# Shaping a minibinder for a NERD domain-containing protein

The target is a NERD domain-containing protein from Alphaproteobacteria.

Target sequence: MIVIDDLMASLAVRRPVFCSEADFQHELAYEIRKNDPNLNVRLEWPLTAPARGAIDVIVIGETRFALELKYLSKGFSTTLDGEPVTLKQHGAHDQRRYDVCKDVARMEAYADATGCGAGVLVLTNDPSYWQPRARADTVDAAFNLCDLRELTGSLAWHELAKPGTTKNREAALEIRGRYALAWQDYNRIDGKAGLFRYLWIPVALPARV

Starting binder sequence: MTDEEAFKKIKKGWFSDDEGEGGIDLSRDSYEELLELRKQLISIIETLPEDDEDRFVMEDTLEYAEAVIEQKEKLR

Predicted starting complex, target first:
Amino acid sequence: MIVIDDLMASLAVRRPVFCSEADFQHELAYEIRKNDPNLNVRLEWPLTAPARGAIDVIVIGETRFALELKYLSKGFSTTLDGEPVTLKQHGAHDQRRYDVCKDVARMEAYADATGCGAGVLVLTNDPSYWQPRARADTVDAAFNLCDLRELTGSLAWHELAKPGTTKNREAALEIRGRYALAWQDYNRIDGKAGLFRYLWIPVALPARV
Amino acid sequence: MTDEEAFKKIKKGWFSDDEGEGGIDLSRDSYEELLELRKQLISIIETLPEDDEDRFVMEDTLEYAEAVIEQKEKLR
């Protein structure tokens, strides 16, 4: 059984920062197998119809465990081991919050269909995702990822959200589980925006019949 | 690149939801381009009201540009 906090702790020693979400995905897969060589890992595992898309990481041991990943950056620049590292500044925070919640719903659907474990793992240096928000009435308030928030229920955009914001994200998200969001420190790198934290949301298994 | 063109480019990057192509990426700008961008951002910010959402976007981008400038100065 994978313990995400132990995995992230060991990964942070070897990889303080990632160049992209693909880099994060590949390095996470490597770390899983390094820590337990008996596990197999698959990347971009296609979902079976009628579901669409692919799962970022599937871990295969005695059972299967699905992971969806997000790597979100506030603009950041540093030097590590003599090499410059410069990260993109990701905006569109409202849409990215929606996408994380959608991944939770997608992983709940995976667990419902398969009976296997699943979860969503978010890594970011942008404190706007984990800090309390100054306004409670933002158009994306239903999708807040603030530390200690309880994520559950029907999540919809505020009615005043503009079509440009909600395009391709119009649907309300139905979260059947109830999750106390808990952000954890990943790494602290010298410089502004150098605190990286992760959010691990293991989805609830479906109720037994 | 004019201040207006810079303003539009930054807003497009900030509000893009493309996970692969979205965001603002200053890693490939030269030192000289970054110095010019910093001047443009300061000028743009001065034209925006304190409560303007676009002002926040430009201020955050200015902070990013200054971080990249600082790192390039360390390596020069």

Every structure and outcome here reflects how a computer model sees the interface, and none comes from a lab measurement.

## The binder loop at target Q89

What happens when the binder's loop takes the mutation I24E?

Prediction: binding is greatly reduced relative to the starting design, which is our template, meaning the best design so far. Binder I24 rests against target Q89, and their backbones share a hydrogen bond. With glutamate, the binder cannot be placed reliably, perhaps because a charge is costly in this snug spot.

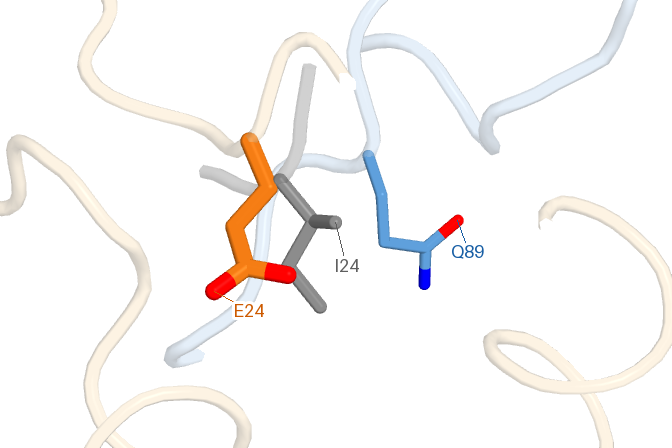
I24E beside target Q89, with the old side chain in gray, the new one in orange and the target in blue. Throughout, dashed lines are the polar contacts of just the one model drawn; the text counts only contacts that most of the models share.

How does an aromatic ring, I24F, fare in the same place?

Prediction: binding is reduced. The backbone bond to target Q89 survives, but the packing against it disappears, as does its hydrogen bond with binder T61. Despite new contacts elsewhere, hydrophobicity alone seems unable to replace isoleucine's shape.

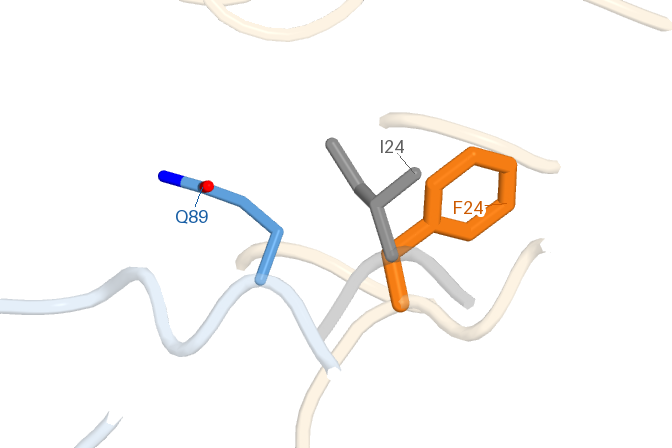
I24F next to target Q89.

## Helix 3 and the target's strands

What does Y64F, which removes a hydroxyl from binder helix 3, do?

Prediction: binding is essentially unchanged, and the template keeps tyrosine. Phenylalanine gives up the hydrogen bond to target L87's backbone and the contact with K88, yet still lies against G75, T86 and Q89 and adds F76. The ring appears to matter more than its hydroxyl.

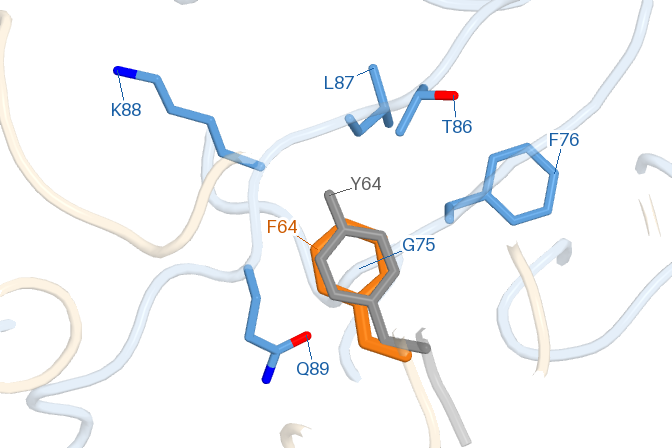
Y64F among target G75, F76 and T86 through Q89.

What about Q71T, farther along the helix?

Prediction: binding is improved, and this variant becomes the template. Glutamine lies along target S77 and T78 and hydrogen-bonds to T79. The shorter threonine bonds to S77 and the T78 backbone, and both it and binder L75 meet target P84. A compact polar residue may let the helix settle better on these strands.

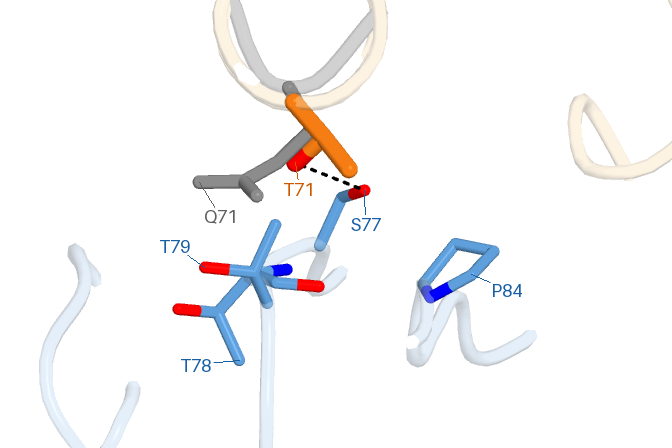
Q71T with target S77, T78, T79 and P84.

How does I24L/T71F compare?

Prediction: this pair sharply reduces binding. Phenylalanine touches target S77, T78 and P84 but cannot make threonine's hydrogen bonds. Leucine keeps the backbone bond to target Q89 without the packing, and binder W14, G20 and G22 lose backbone bonds to the target. Either mutation could be responsible.

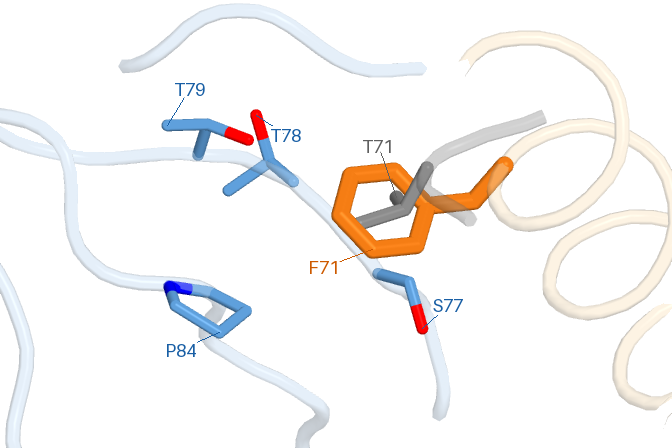
T71F with target S77, T78, T79 and P84.

What follows from Y64M, which trades a ring for a flexible chain?

Prediction: binding is much reduced. Methionine reaches target G75 and K88 but loses T86, Q89 and the bond to L87. Binder T61 and T71 also lose hydrogen bonds, suggesting that the ring helps position the whole helix.

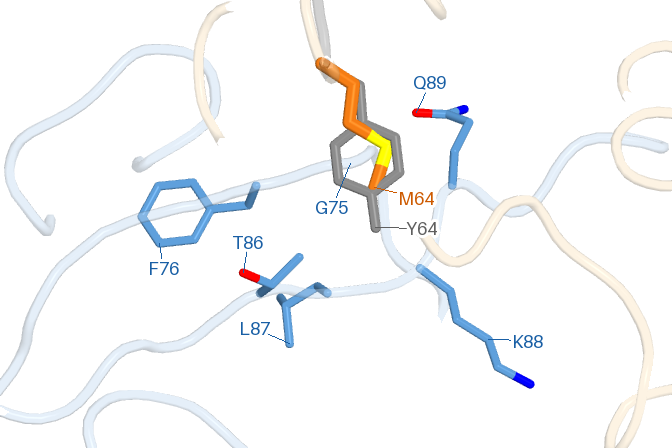
Y64M among target G75, F76 and T86 through Q89.

## Around the target's lysines and arginines

Does shortening a binder acid with E63D make a difference?

Prediction: binding stays about the same, so E63 remains. Either acid sits against target K192 and forms a salt bridge with it.

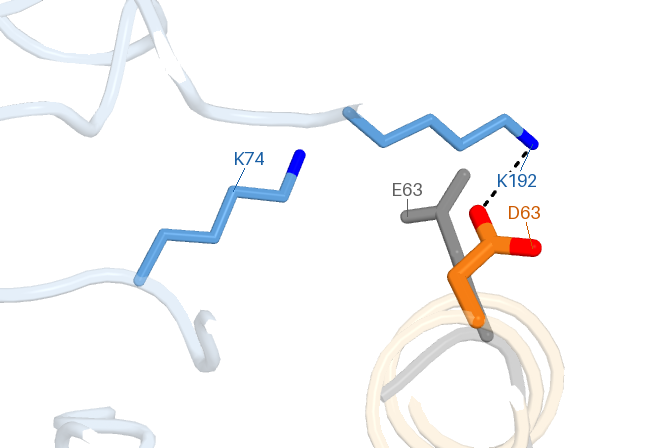
E63D near target K74 and K192.

What does D17S/G20E do in the binder loop?

Prediction: it improves binding, and both mutations join the template. Serine stays against target Q95, exchanging aspartate's R169 salt bridge and a backbone bond to R96 for hydrogen bonds with Q95 and R169. Binder E20 only grazes target K88, where glycine made a backbone bond. A small hydroxyl may suit this polar patch, but neither mutation is tested alone.

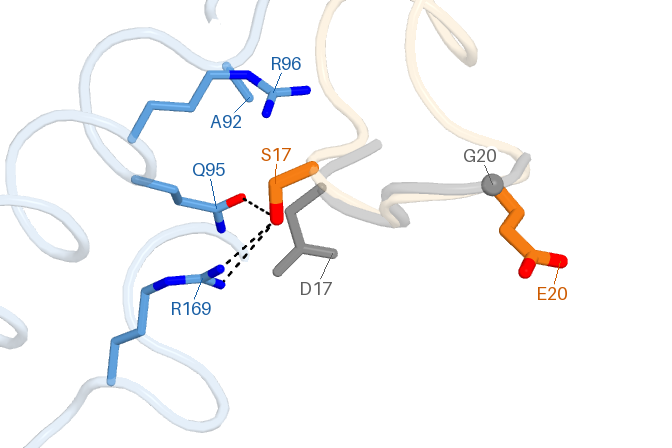
D17S/G20E with target A92, Q95, R96 and R169.

What if E20V/Y64E removes an acid from the loop and adds one to helix 3?

Prediction: binding is greatly reduced. No dependable binding arrangement emerges, so the new contacts are unknown. Losing the tyrosine's broad footprint is a plausible cause, though the valine may contribute.

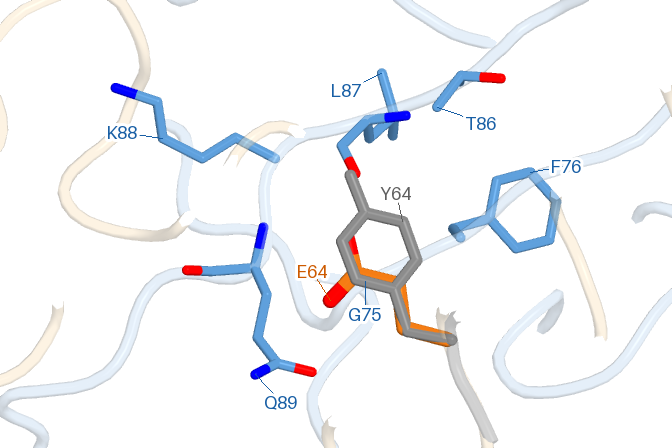
Y64E laid onto the template's pose, with target G75, F76 and T86 through Q89.

How does removing a charge with E63L play out?

Prediction: binding holds roughly steady, and the mutation is not kept. Leucine loses the salt bridge and only brushes target K192, while binder L75 picks up target G82. That bridge looks dispensable.

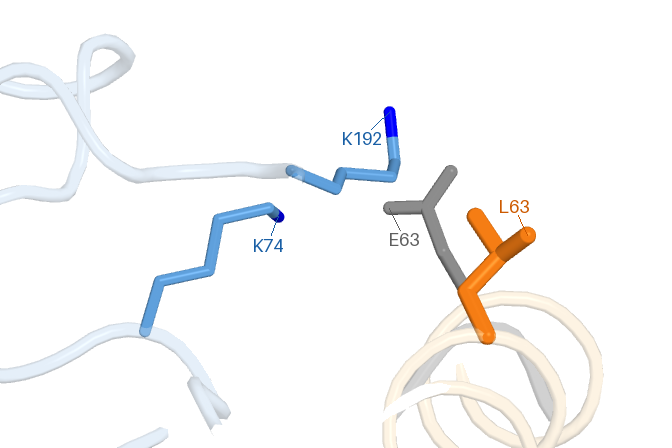
E63L near target K74 and K192.

And lengthening a nearby acid with D60E?

Prediction: binding is improved, making this the new template. Both acids form a salt bridge with target K74, and binder T61 loses its hydrogen bond to target Q89. Extra reach might ease the bridge's geometry, but the contacts themselves do not explain the gain.

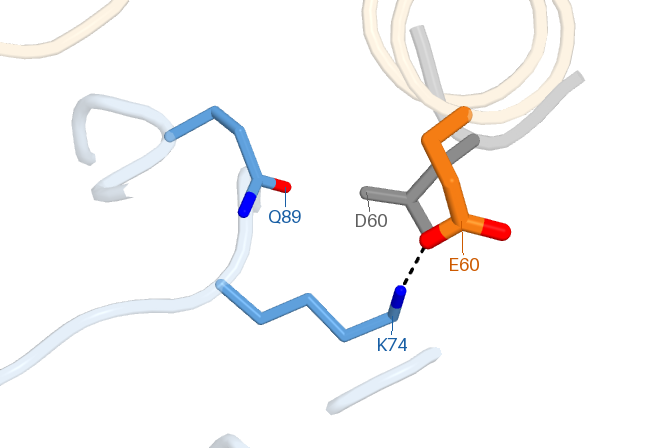
D60E with target K74 and Q89.

## The binder helices and the target's loops

What is the effect of W14S in binder helix 1?

Prediction: binding is reduced. Tryptophan spreads across target Q89, G91 and H93, whereas serine retains only the backbone bond to A92. The large ring probably supplies surface coverage that a small side chain cannot.

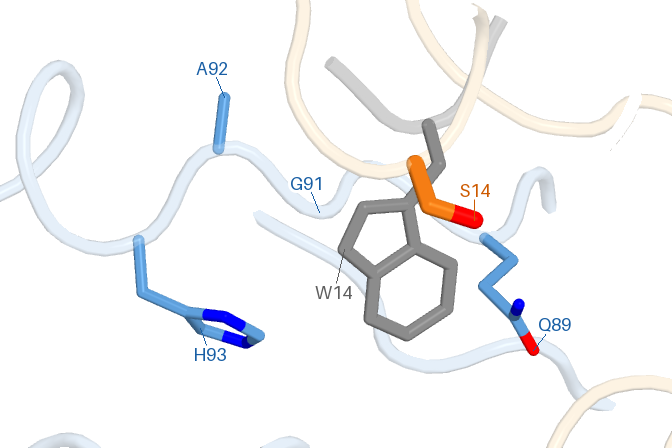
W14S with target Q89, G91, A92 and H93.

Where does E36K/E63D leave the design?

Prediction: binding is about unchanged, and the template stays. Binder position 36, in helix 2, makes no lasting target contact with either charge, and D63 preserves the salt bridge to target K192.

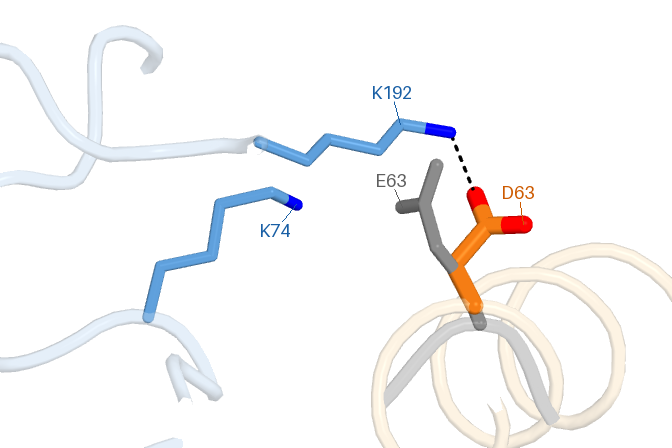
E63D alongside target K74 and K192.

How does a branched side chain perform in Y64I?

Prediction: the swap reduces binding. Isoleucine holds on to target G75 and Q89 but misses T86, L87 and K88. Binder I24, D25 and T71 lose contacts too, so the ring may support its neighbours.

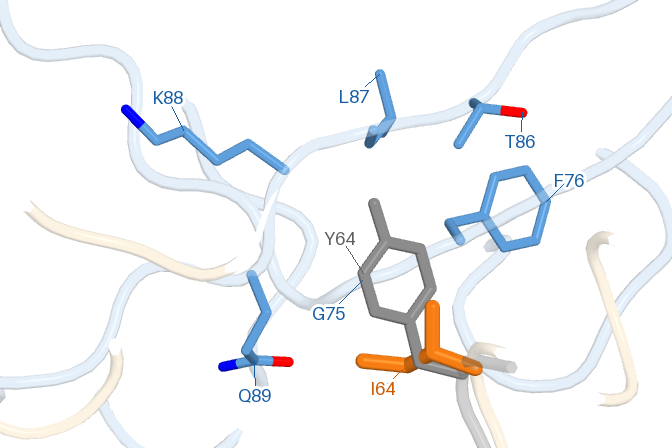
Y64I among target G75, F76 and T86 through Q89.

What about the polar pair S17T/Y64Q?

Prediction: binding is reduced. Threonine keeps the hydrogen bond to target R169 but leaves Q95 for R96. Of tyrosine's partners, glutamine retains only target G75. This fits a preference for a ring at binder position 64, although the two effects cannot be separated.

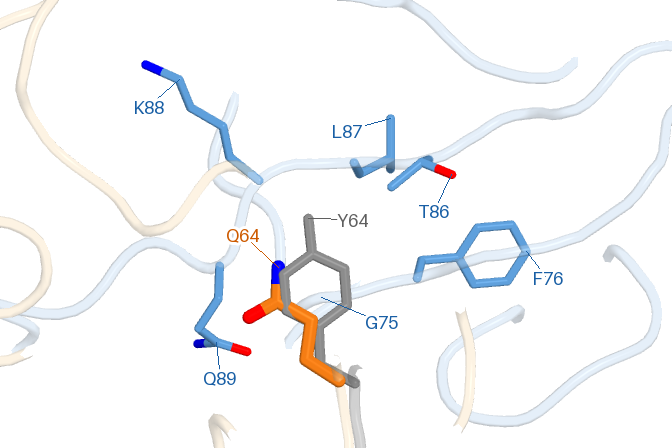
Y64Q among target G75, F76 and T86 through Q89.

## The binder loop at target K88

What comes of D25L/A67G?

Prediction: binding is strongly reduced. The model finds no trustworthy placement for this variant. In the template, binder D25 leans on target K88 and binder A67 skims target S77. Removing an acid beside a lysine could hurt, as could loosening helix 3 with glycine.

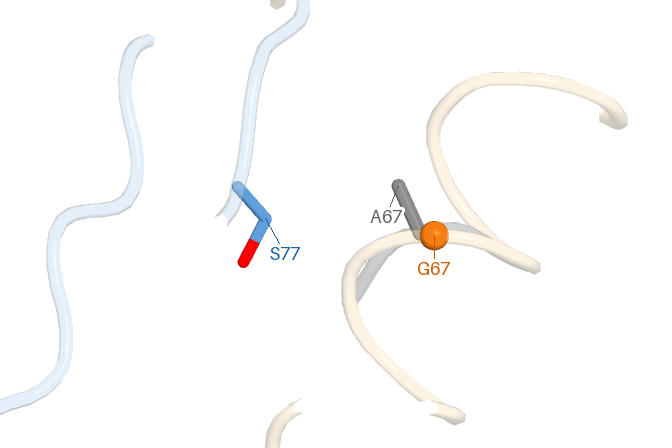
A67G laid onto the template's pose, beside target S77.

How does the loop respond to G23S/I24L?

Prediction: the result is a large reduction in binding. Serine presses against target K88 and H90, which glycine only brushes, while leucine keeps the backbone bond to Q89 but loses the packing. Binder G22 shifts its backbone bonding from target K88 to G91 and R96. The loop seems to rearrange, and either mutation could drive that.

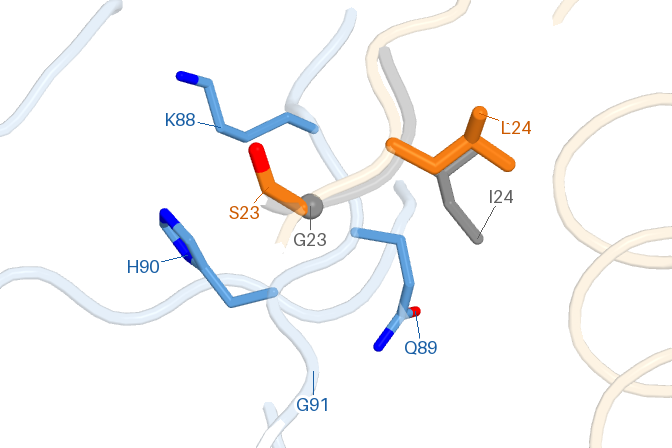
G23S/I24L with target K88, Q89, H90 and G91.

## What this target wants from a binder

The best design carries D17S/G20E/D60E/Q71T, and its predicted binding is greatly improved over the start, with a confidently modelled interface.

Final binder sequence: MTDEEAFKKIKKGWFSSDEEEGGIDLSRDSYEELLELRKQLISIIETLPEDDEDRFVMEETLEYAEAVIETKEKLR

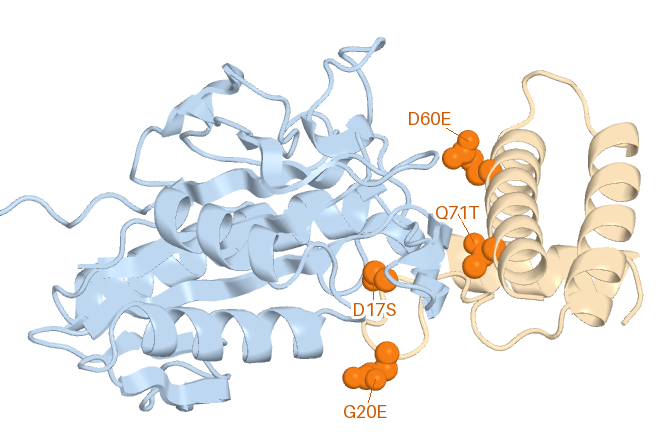
The whole final complex, with the target in pale blue, the binder in pale orange and side chains that differ from the start as orange spheres.

The predictions favor a binder that gathers well-fitted side chains around target Q89: tryptophan at 14, isoleucine at 24 and an aromatic ring, tyrosine or phenylalanine, at 64. Backbone hydrogen bonds at binder positions 14 and 24 appear insufficient without the accompanying packing.

Around that core, they favor threonine at binder position 71, bonding to target S77 and T78, and glutamate over aspartate at 60, facing target K74. Binder S17 and E20 are favored as a pair, with the serine bonding to target Q95 and R169. Binder position 63 accepts either acid or leucine, and 36 appears tolerant too.

The predictions argue against non-aromatic residues at binder position 64, a small residue at 14 and the tested replacements for I24. It also seems prudent to keep binder G23, D25 and A67 and to avoid a bulky ring at 71, though that evidence comes only from paired mutations.